# Side-chain changes in a minibinder against a DUF3800 protein

The target, a DUF3800 domain-containing protein from a Candidatus Woesearchaeota archaeon: MAGKAYLGIDESNHGRFPEIYVGVYSQFPQDIKESTEILPKRRNNGNVFSELGGRQFKHLLIPEDYKIIYGPHNIRLIAYSELIAGFSGENVGDLERVILERVIIDGPLREEDLRKLRQFVSSTPHINSDAQNDTKFEIVNLADRVANLLHRYYTSSKSDSSLYVPYLITPDLRKYDKLLVK

The starting 72-residue minibinder: SEIIRLLAYLYAIKGVISPQDLAKRFGVELSDEDVEEIKRIGESFSDEERRELRKERRKILLAFVKAARERQ

A model of the two together, with the target as the first chain:
């Protein structure tokens, strides 16, 4: 019997530093229940791992150059595709047979963009992409907090920037040739 | 080569992504000598030349992507 996993995606944009897209991977069903109250957008100064509480994460750095090459809509699809493809059973603990059932994304996708995204993903999770999902779903709220913590660590003179490198996705952009700006 | 020159321009305008990382993402292998040449050329530009190159950033990026694809 296969277990179920969930992915929450949000991003952080901080001036000239590359945009940070974060995926939080979870097996906790409460993480994908829509909250009856607006979830707070707290800015914690803690460690990313202390925020995760048994969840795992991956992230991408999206510099302006990628946006120039692909445009603003297509670069989001690349980030989402890479985070979905970055799922494995080890992202959510010891389970060897775990199915990614649901992806919740902060920010709407146009129907055209959703169709494009599905061309790059091999799995068929349900995708919920809508405005303010970071205030509706714990998994996305956590992705937002992780993105802000990562920005602080990457830009801090005292941080060990290598700490999060094992969780960094460095995509082969050749797979996205169909998304190049014409 | 054209790829080295284009990467040197990108190095000179100090984008948020390194030219070595960009090359890697598009499957372009760079020797240590290539990297040193990119830095040497990129560091040779005046502030005026860098400002002119920044105006051409999009053109330079797309030219690099085209050259990288043709190399394959």
């Amino acid at each position: 019997m296969a277990g179920k996993a969930y992915l929450g995606i949000d991003e952080s944009n901080h001036g000239r530093f590359p945009e940070i897209y974060v995926g939080v991977y979870s097996q906790f069903p409460q993480d994908i229940k829509e909250s009856t109250e607006i979830l707070p957008k707290r800015r914690n100064n803690g460690n990313v791992f202390s925020e995760l509480g048994g969840r795992q994460f991956k992230h991408l750095l999206i510099p302006e150059d990628y946006k120039i090459i692909y445009g603003p809509h297509n670069i989001r699809l690349i980030a989402y595709s890479e985070l979905i493809a970055g799922f494995s059973g080890e992202n959510v603990g010891d389970l060897e047979r775990v199915i990614l059932e649901r992806v919740i994304i902060d920010g709407p996708l146009r129907e055209e963009d959703l169709r494009k995204l599905r061309q790059f993903v091999s799995s068929t999770p349900h995708i919920n992409s809508d405005a303010q999902n970071d205030t509706k779903f714990e998994i996305v709220n956590l992705a937002d907090r992780v993105a802000n913590l990562l920005h602080r660590y990457y830009t801090s003179s005292k941080s060990d920037s290598s700490l999060y490198v094992p969780y960094l996705i460095t995509p082969d952009l050749r797979k996205y040739d169909k998304l190049l700006v014409k | 080569s054209e790829i080295i020159r284009l990467l040197a321009y990108l190095y000179a305008i100090k984008g948020v992504i390194s030219p070595q990382d960009l090359a890697k993402r598009f499957g372009v292998e760079l020797s240590d000598e290539d990297v040193e040449e990119i830095k040497r050329i990129g560091e040779s530009f005046s502030d005026e030349e860098r400002r002119e190159l920044r105006k051409e950033r999009r053109k330079i990026l797309l030219a690099f992507v085209k050259a990288a694809r043709e190399r394959q």

The site combines a largely helical stretch of the target, Pro63 to Ile69, with a patch running from Thr170 to Leu180. The binder meets it with helices 2 and 4. All structures and outcomes here come from computation, not measurement.

## Contacts on helices 2 and 4

The change set p.Arg25His/p.Val65Asn/p.Arg69Ala is predicted to be highly unfavorable for binding. In the starting design, binder Arg25 lies against target Thr170, Pro171 and Leu173, while binder Val65 touches target Ile69 and, with binder Arg69, covers target Leu180. The mutant has no reliable bound model. Shorter or more polar side chains may leave these surfaces poorly covered.

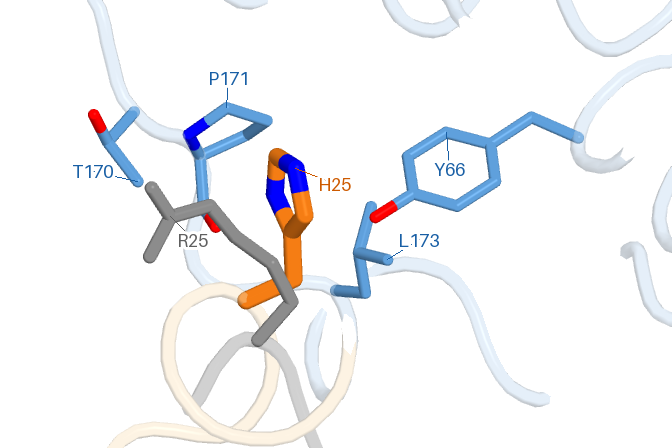
Binder p.Arg25His near target Tyr66, Thr170, Pro171 and Leu173, with old side chains gray, new ones orange and target residues blue. The close-ups each come from a single predicted structure, whose polar contacts are dashed; the text follows the consensus of the predictions, so the two can differ.

With p.Arg57Tyr/p.Arg71Ser, predicted binding goes up. On helix 4, binder Arg57 forms a salt bridge with target Asp65 and rests on target Ile68. Tyrosine hydrogen-bonds to that aspartate instead and keeps the Ile68 contact, which its ring may suit better. Binder position 71 makes no lasting contact either way, though its contribution cannot be separated. This mutant becomes the running best.

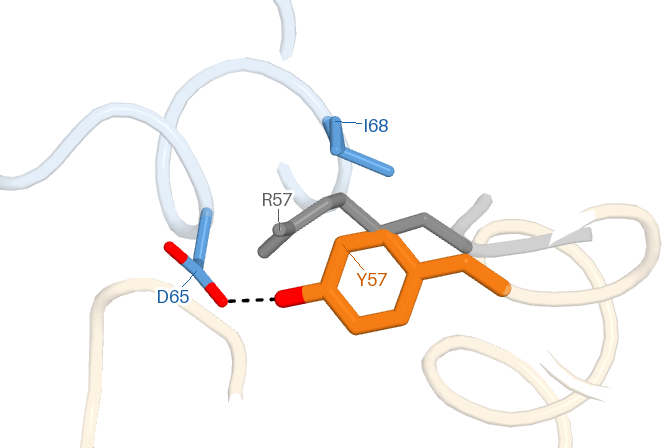
Binder p.Arg57Tyr beside target Asp65 and Ile68.

The modelled effect of p.Ile17Val/p.Arg25Lys/p.Leu61Lys on binding is severely unfavorable. In the running best, binder Ile17 touches target Pro63, Asp65 and Tyr66, and binder Leu61 sits on target Asp65, Ile68 and Ile69. The mutant finds no convincing placement. Burying lysine against isoleucines is a plausible cost, as is losing the binder's Arg25.

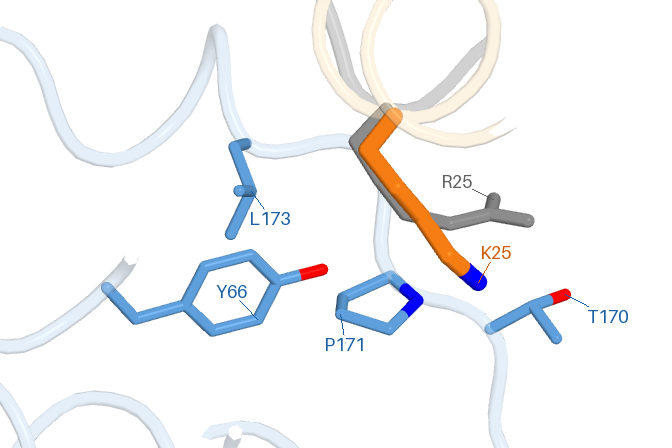
Binder p.Arg25Lys near target Tyr66, Thr170, Pro171 and Leu173.

Bearing p.Gln20Leu/p.Val28Ile, the binder is expected to hold the target far less strongly. Neither original residue, one in helix 2 and one in the following loop, keeps in touch with the target. Contacts therefore do not explain why the modelled complex becomes unreliable.

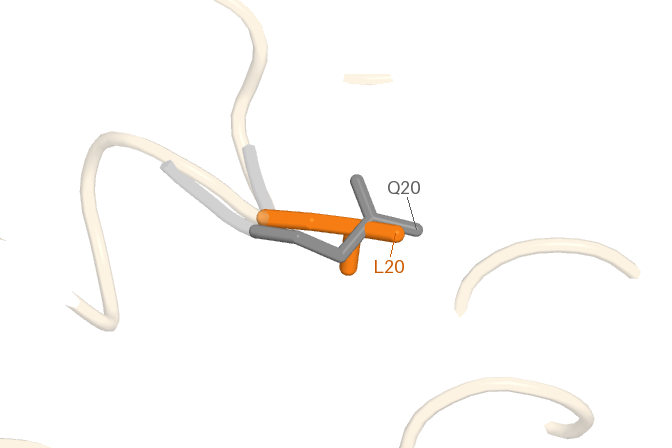
Binder p.Gln20Leu, with no target residue close enough to draw.

## Around target Asp65 and the hydrophobic patch

Swapping in p.Ile17Phe/p.Tyr57Leu leaves a much weaker predicted binder. Phenylalanine brings extra bulk to the spot beside target Pro63 and Tyr66, and leucine cannot reproduce the hydrogen bond from binder Tyr57 to target Asp65. Either could be why no dependable complex emerges.

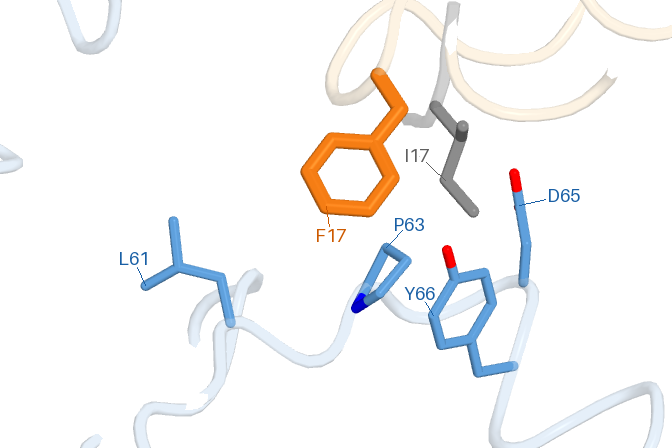
Binder p.Ile17Phe near target Leu61, Pro63, Asp65 and Tyr66.

Following p.Asp21Pro/p.Arg69Phe, predicted binding is sharply reduced. In the running best, binder Arg69 rests on target Leu180 and pairs with target Asp177, a salt bridge phenylalanine cannot make. Binder Asp21 only grazes target Tyr66, but proline there may distort helix 2. The mutant's placement is uncertain.

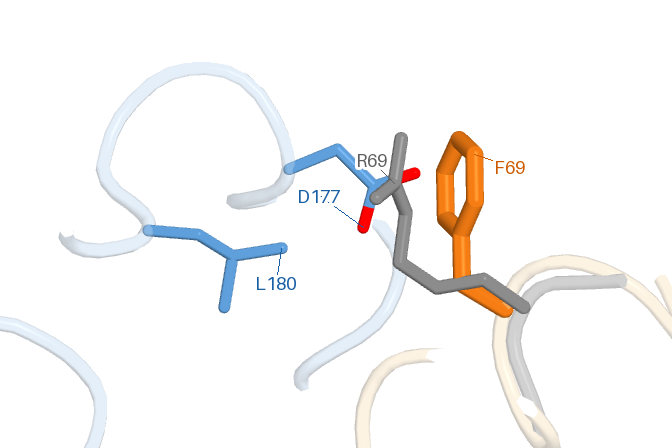
Binder p.Arg69Phe beside target Asp177 and Leu180.

The pair p.Tyr57Phe/p.Leu62Met is computed to be strongly unfavorable for binding. Phenylalanine keeps the ring but lacks the hydroxyl that can bond to target Asp65. Methionine replaces the branched binder leucine that touches target Val181. Without a trustworthy bound model, neither change can be singled out.

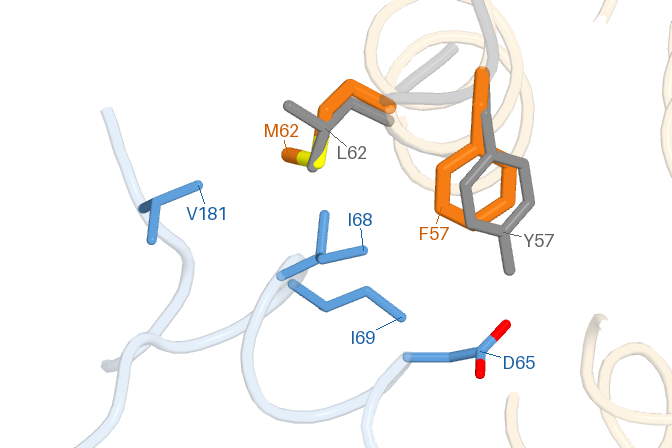
Binder p.Tyr57Phe/p.Leu62Met near target Asp65, Ile68, Ile69 and Val181.

With p.Phe26Val/p.Gln72Met, predicted binding drops steeply. Binder Phe26 spans target Ile69 and Leu173, linking the two parts of the site, and valine is probably too short to do so. Methionine also forgoes the hydrogen bond from the binder's terminal Gln72 to target Arg174. No credible complex results.

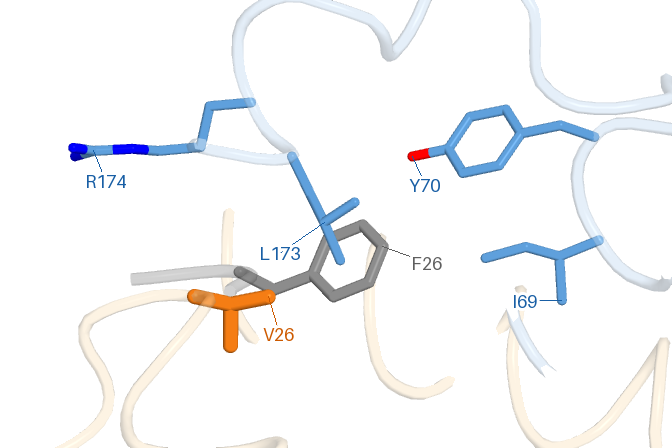
Binder p.Phe26Val near target Ile69, Tyr70, Leu173 and Arg174.

The expected effect of p.Arg25Lys/p.Tyr57Leu on binding is very unfavorable, and the binder's position is again unresolved. Lysine retains the charge of binder Arg25 but lacks its broad, flat end, which may matter against target Thr170 and Pro171. Leucine at binder position 57 again offers target Asp65 no polar partner.

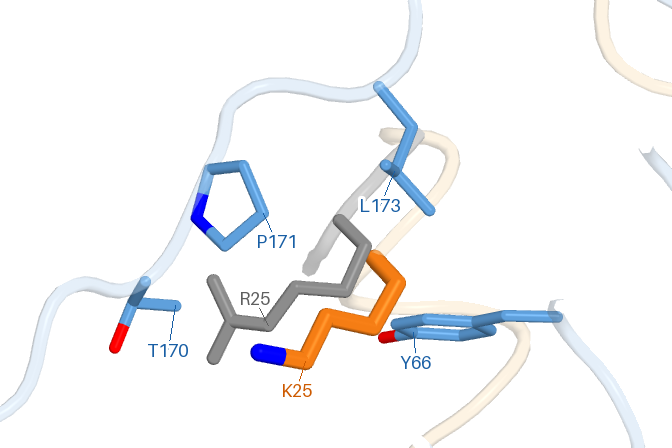
Binder p.Arg25Lys beside target Tyr66, Thr170, Pro171 and Leu173.

Bearing p.Leu61Met/p.Leu62Met, the binder is predicted to bind far more weakly. These helix 4 leucines cover target Ile68, Ile69 and Val181, and no firm placement is found without them. Since methionine is also hydrophobic, leucine's branched shape or lower flexibility may be what counts.

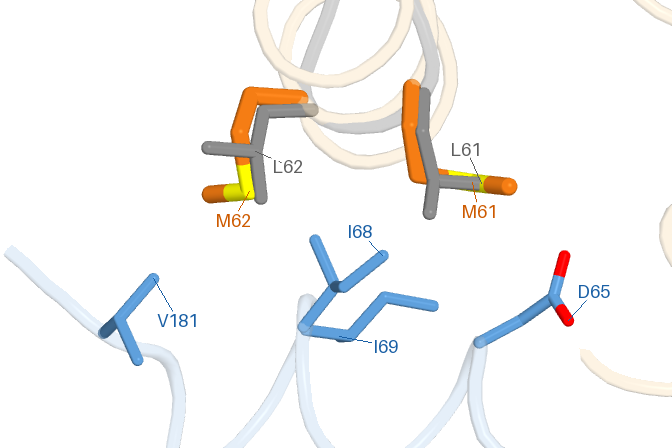
Binder p.Leu61Met/p.Leu62Met near target Asp65, Ile68, Ile69 and Val181.

## The edge near target Pro63

Swapping in p.Val16Lys/p.Ile17Pro gives a much weaker modelled binder. Both original residues touch target Pro63, whereas the lysine makes no lasting contact and the proline only brushes target Asp65. Binder Arg69 gains contact with target Arg174, and binder Arg25 gains a salt bridge to target Asp65. However, Arg25 leaves target Thr170 and Leu173, losing its backbone hydrogen bond to the latter, which suggests that helix 2 has shifted.

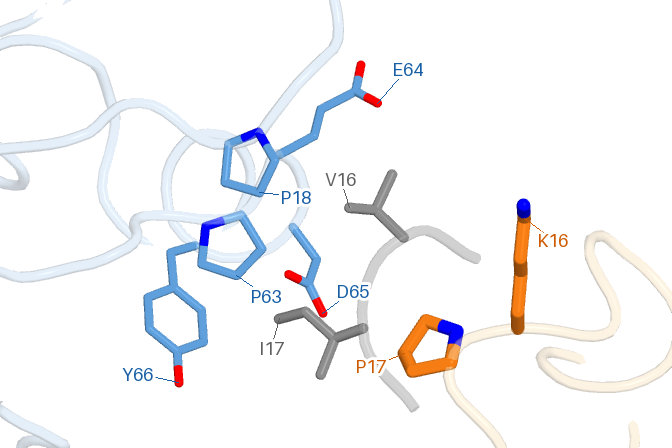
Binder p.Val16Lys/p.Ile17Pro near target Pro63, Glu64, Asp65 and Tyr66.

Following p.Val16Glu/p.Phe45Leu/p.Leu61Tyr, computed binding is greatly reduced, with no reliable arrangement of the two proteins. Glutamate puts a charge where binder Val16 meets target Pro63, and tyrosine may crowd target Ile68 and Ile69. Binder Phe45, in a loop, has no regular target contact to lose.

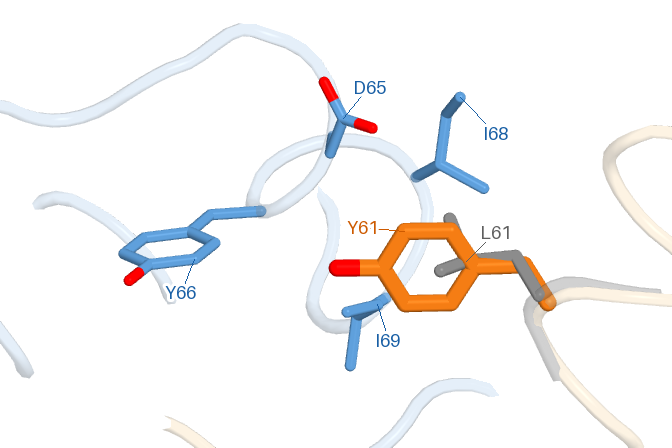
Binder p.Leu61Tyr near target Asp65, Tyr66, Ile68 and Ile69.

The combination p.Ile17Glu/p.Gln20Leu/p.Val28Ile is predicted to be favorable for binding. None of the new residues stays in contact with the target, so the packing of binder Ile17 is given up. Instead, binder Leu22 reaches target Tyr66 and Ile69, and binder Arg25 trades packing on target Thr170 for a hydrogen bond. The other two changes fared badly on this same background without Glu17, so glutamate makes the difference here, perhaps by letting helix 2 settle differently. All three carry forward in the new running best.

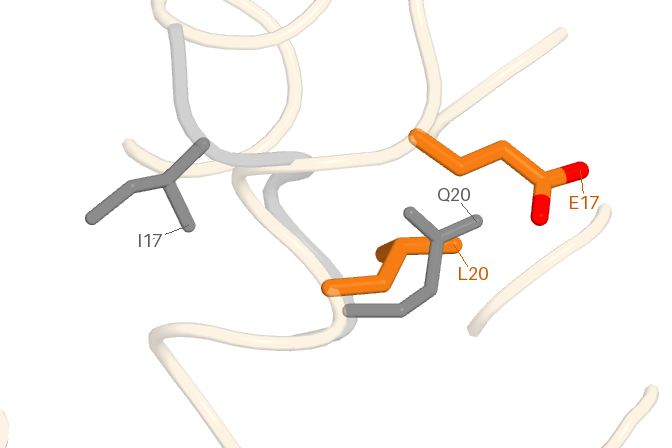
Binder p.Ile17Glu/p.Gln20Leu, with no target residue close enough to draw.

## Helix 1 and the rim of the site

With p.Arg5Glu/p.Pro19Ala, predicted binding rises. Neither position, in helices 1 and 2 respectively, contacts the target steadily before or after. Yet binder Asp21 gains a hydrogen bond to target Tyr66, and binder Arg25 now lies against target Tyr66 and Thr170. Binder Leu22 loses its new contacts, and binder Gln72 stops packing against target Arg174. The effect appears indirect, possibly through the binder's charge or helix shape. This mutant becomes the running best.

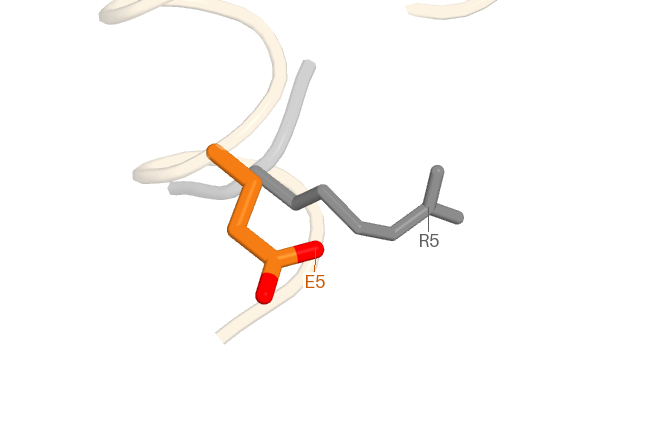
Binder p.Arg5Glu, with no target residue close enough to draw.

The computed effect of p.Lys14Tyr/p.Gly27Tyr on binding is heavily unfavorable. Binder Tyr14 hydrogen-bonds to target Asp65, replacing the lysine's salt bridge to target Glu64. Binder Tyr27 bonds to target Asp172 and leans on target Arg174, which glycine only skims. Meanwhile, hydrogen bonds from binder Asp21 to target Tyr66 and from binder Arg25 to target Thr170 disappear. New rim contacts seem to come at the expense of central ones.

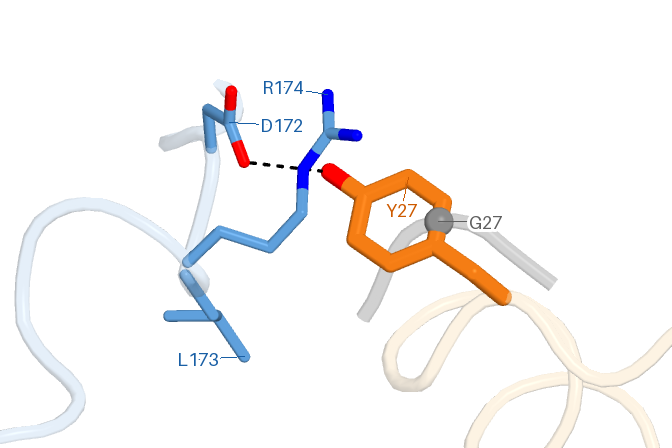
Binder p.Gly27Tyr beside target Asp172, Leu173 and Arg174.

Bearing p.Phe26Gly/p.Leu61Asp/p.Arg69Asn, the binder is expected to bind much less strongly. Glycine removes the ring over target Ile69 and Leu173, aspartate brings a negative charge beside target Asp65 and the isoleucines, and asparagine cannot form the salt bridge to target Asp177. No dependable complex is modelled.

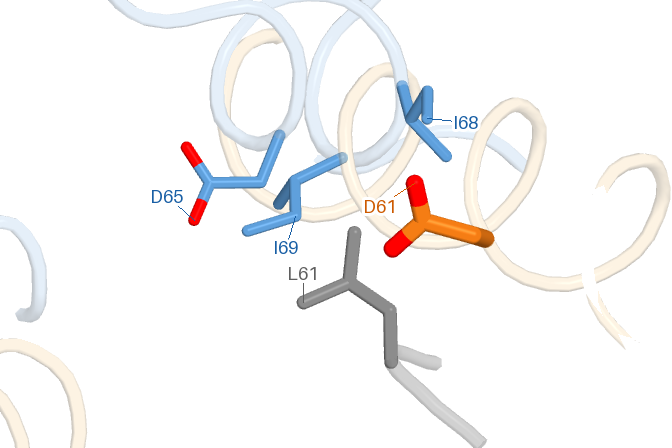
Binder p.Leu61Asp near target Asp65, Ile68 and Ile69.

## The interface as a whole

The overall best carries p.Arg5Glu/p.Ile17Glu/p.Pro19Ala/p.Gln20Leu/p.Val28Ile/p.Arg57Tyr/p.Arg71Ser. It is predicted to bind far better than the starting design, and its interface is modelled with confidence.

Its sequence: SEIIELLAYLYAIKGVESALDLAKRFGIELSDEDVEEIKRIGESFSDEERRELRKEYRKILLAFVKAARESQ

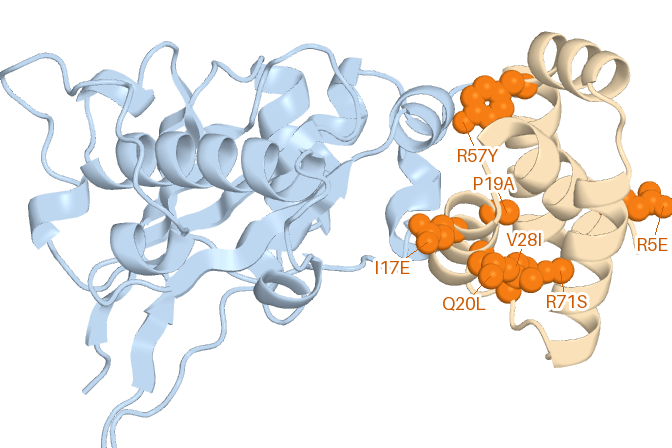
The final complex, with the target pale blue, the binder pale orange and side chains that differ from the start as orange spheres.

The predictions favor a hydrophobic center, with binder Phe26, Leu61, Leu62 and Val65 covering target Ile68, Ile69, Leu173, Leu180 and Val181. They favor arginine at binder position 25, lying along target Tyr66 and hydrogen-bonding to the Thr170–Leu173 stretch. Tyrosine suits binder position 57, where it rests on target Ile68, although its bond to target Asp65 is absent from the final model. Around this center, binder Lys14 and Arg69 pair with target Glu64 and Asp177, and binder Asp21 and Gln72 hydrogen-bond to target Tyr66 and Arg174. Binder position 17 need not touch the target, and glutamate is favored there alongside Leu20 and Ile28.

Because every mutant combines changes, the cautions are inferences. The predictions argue against charged, smaller or differently shaped residues in the hydrophobic center, replacing binder Arg25 or Arg69, adding prolines to helix 2, and bulky rim residues that disturb the central hydrogen bonds.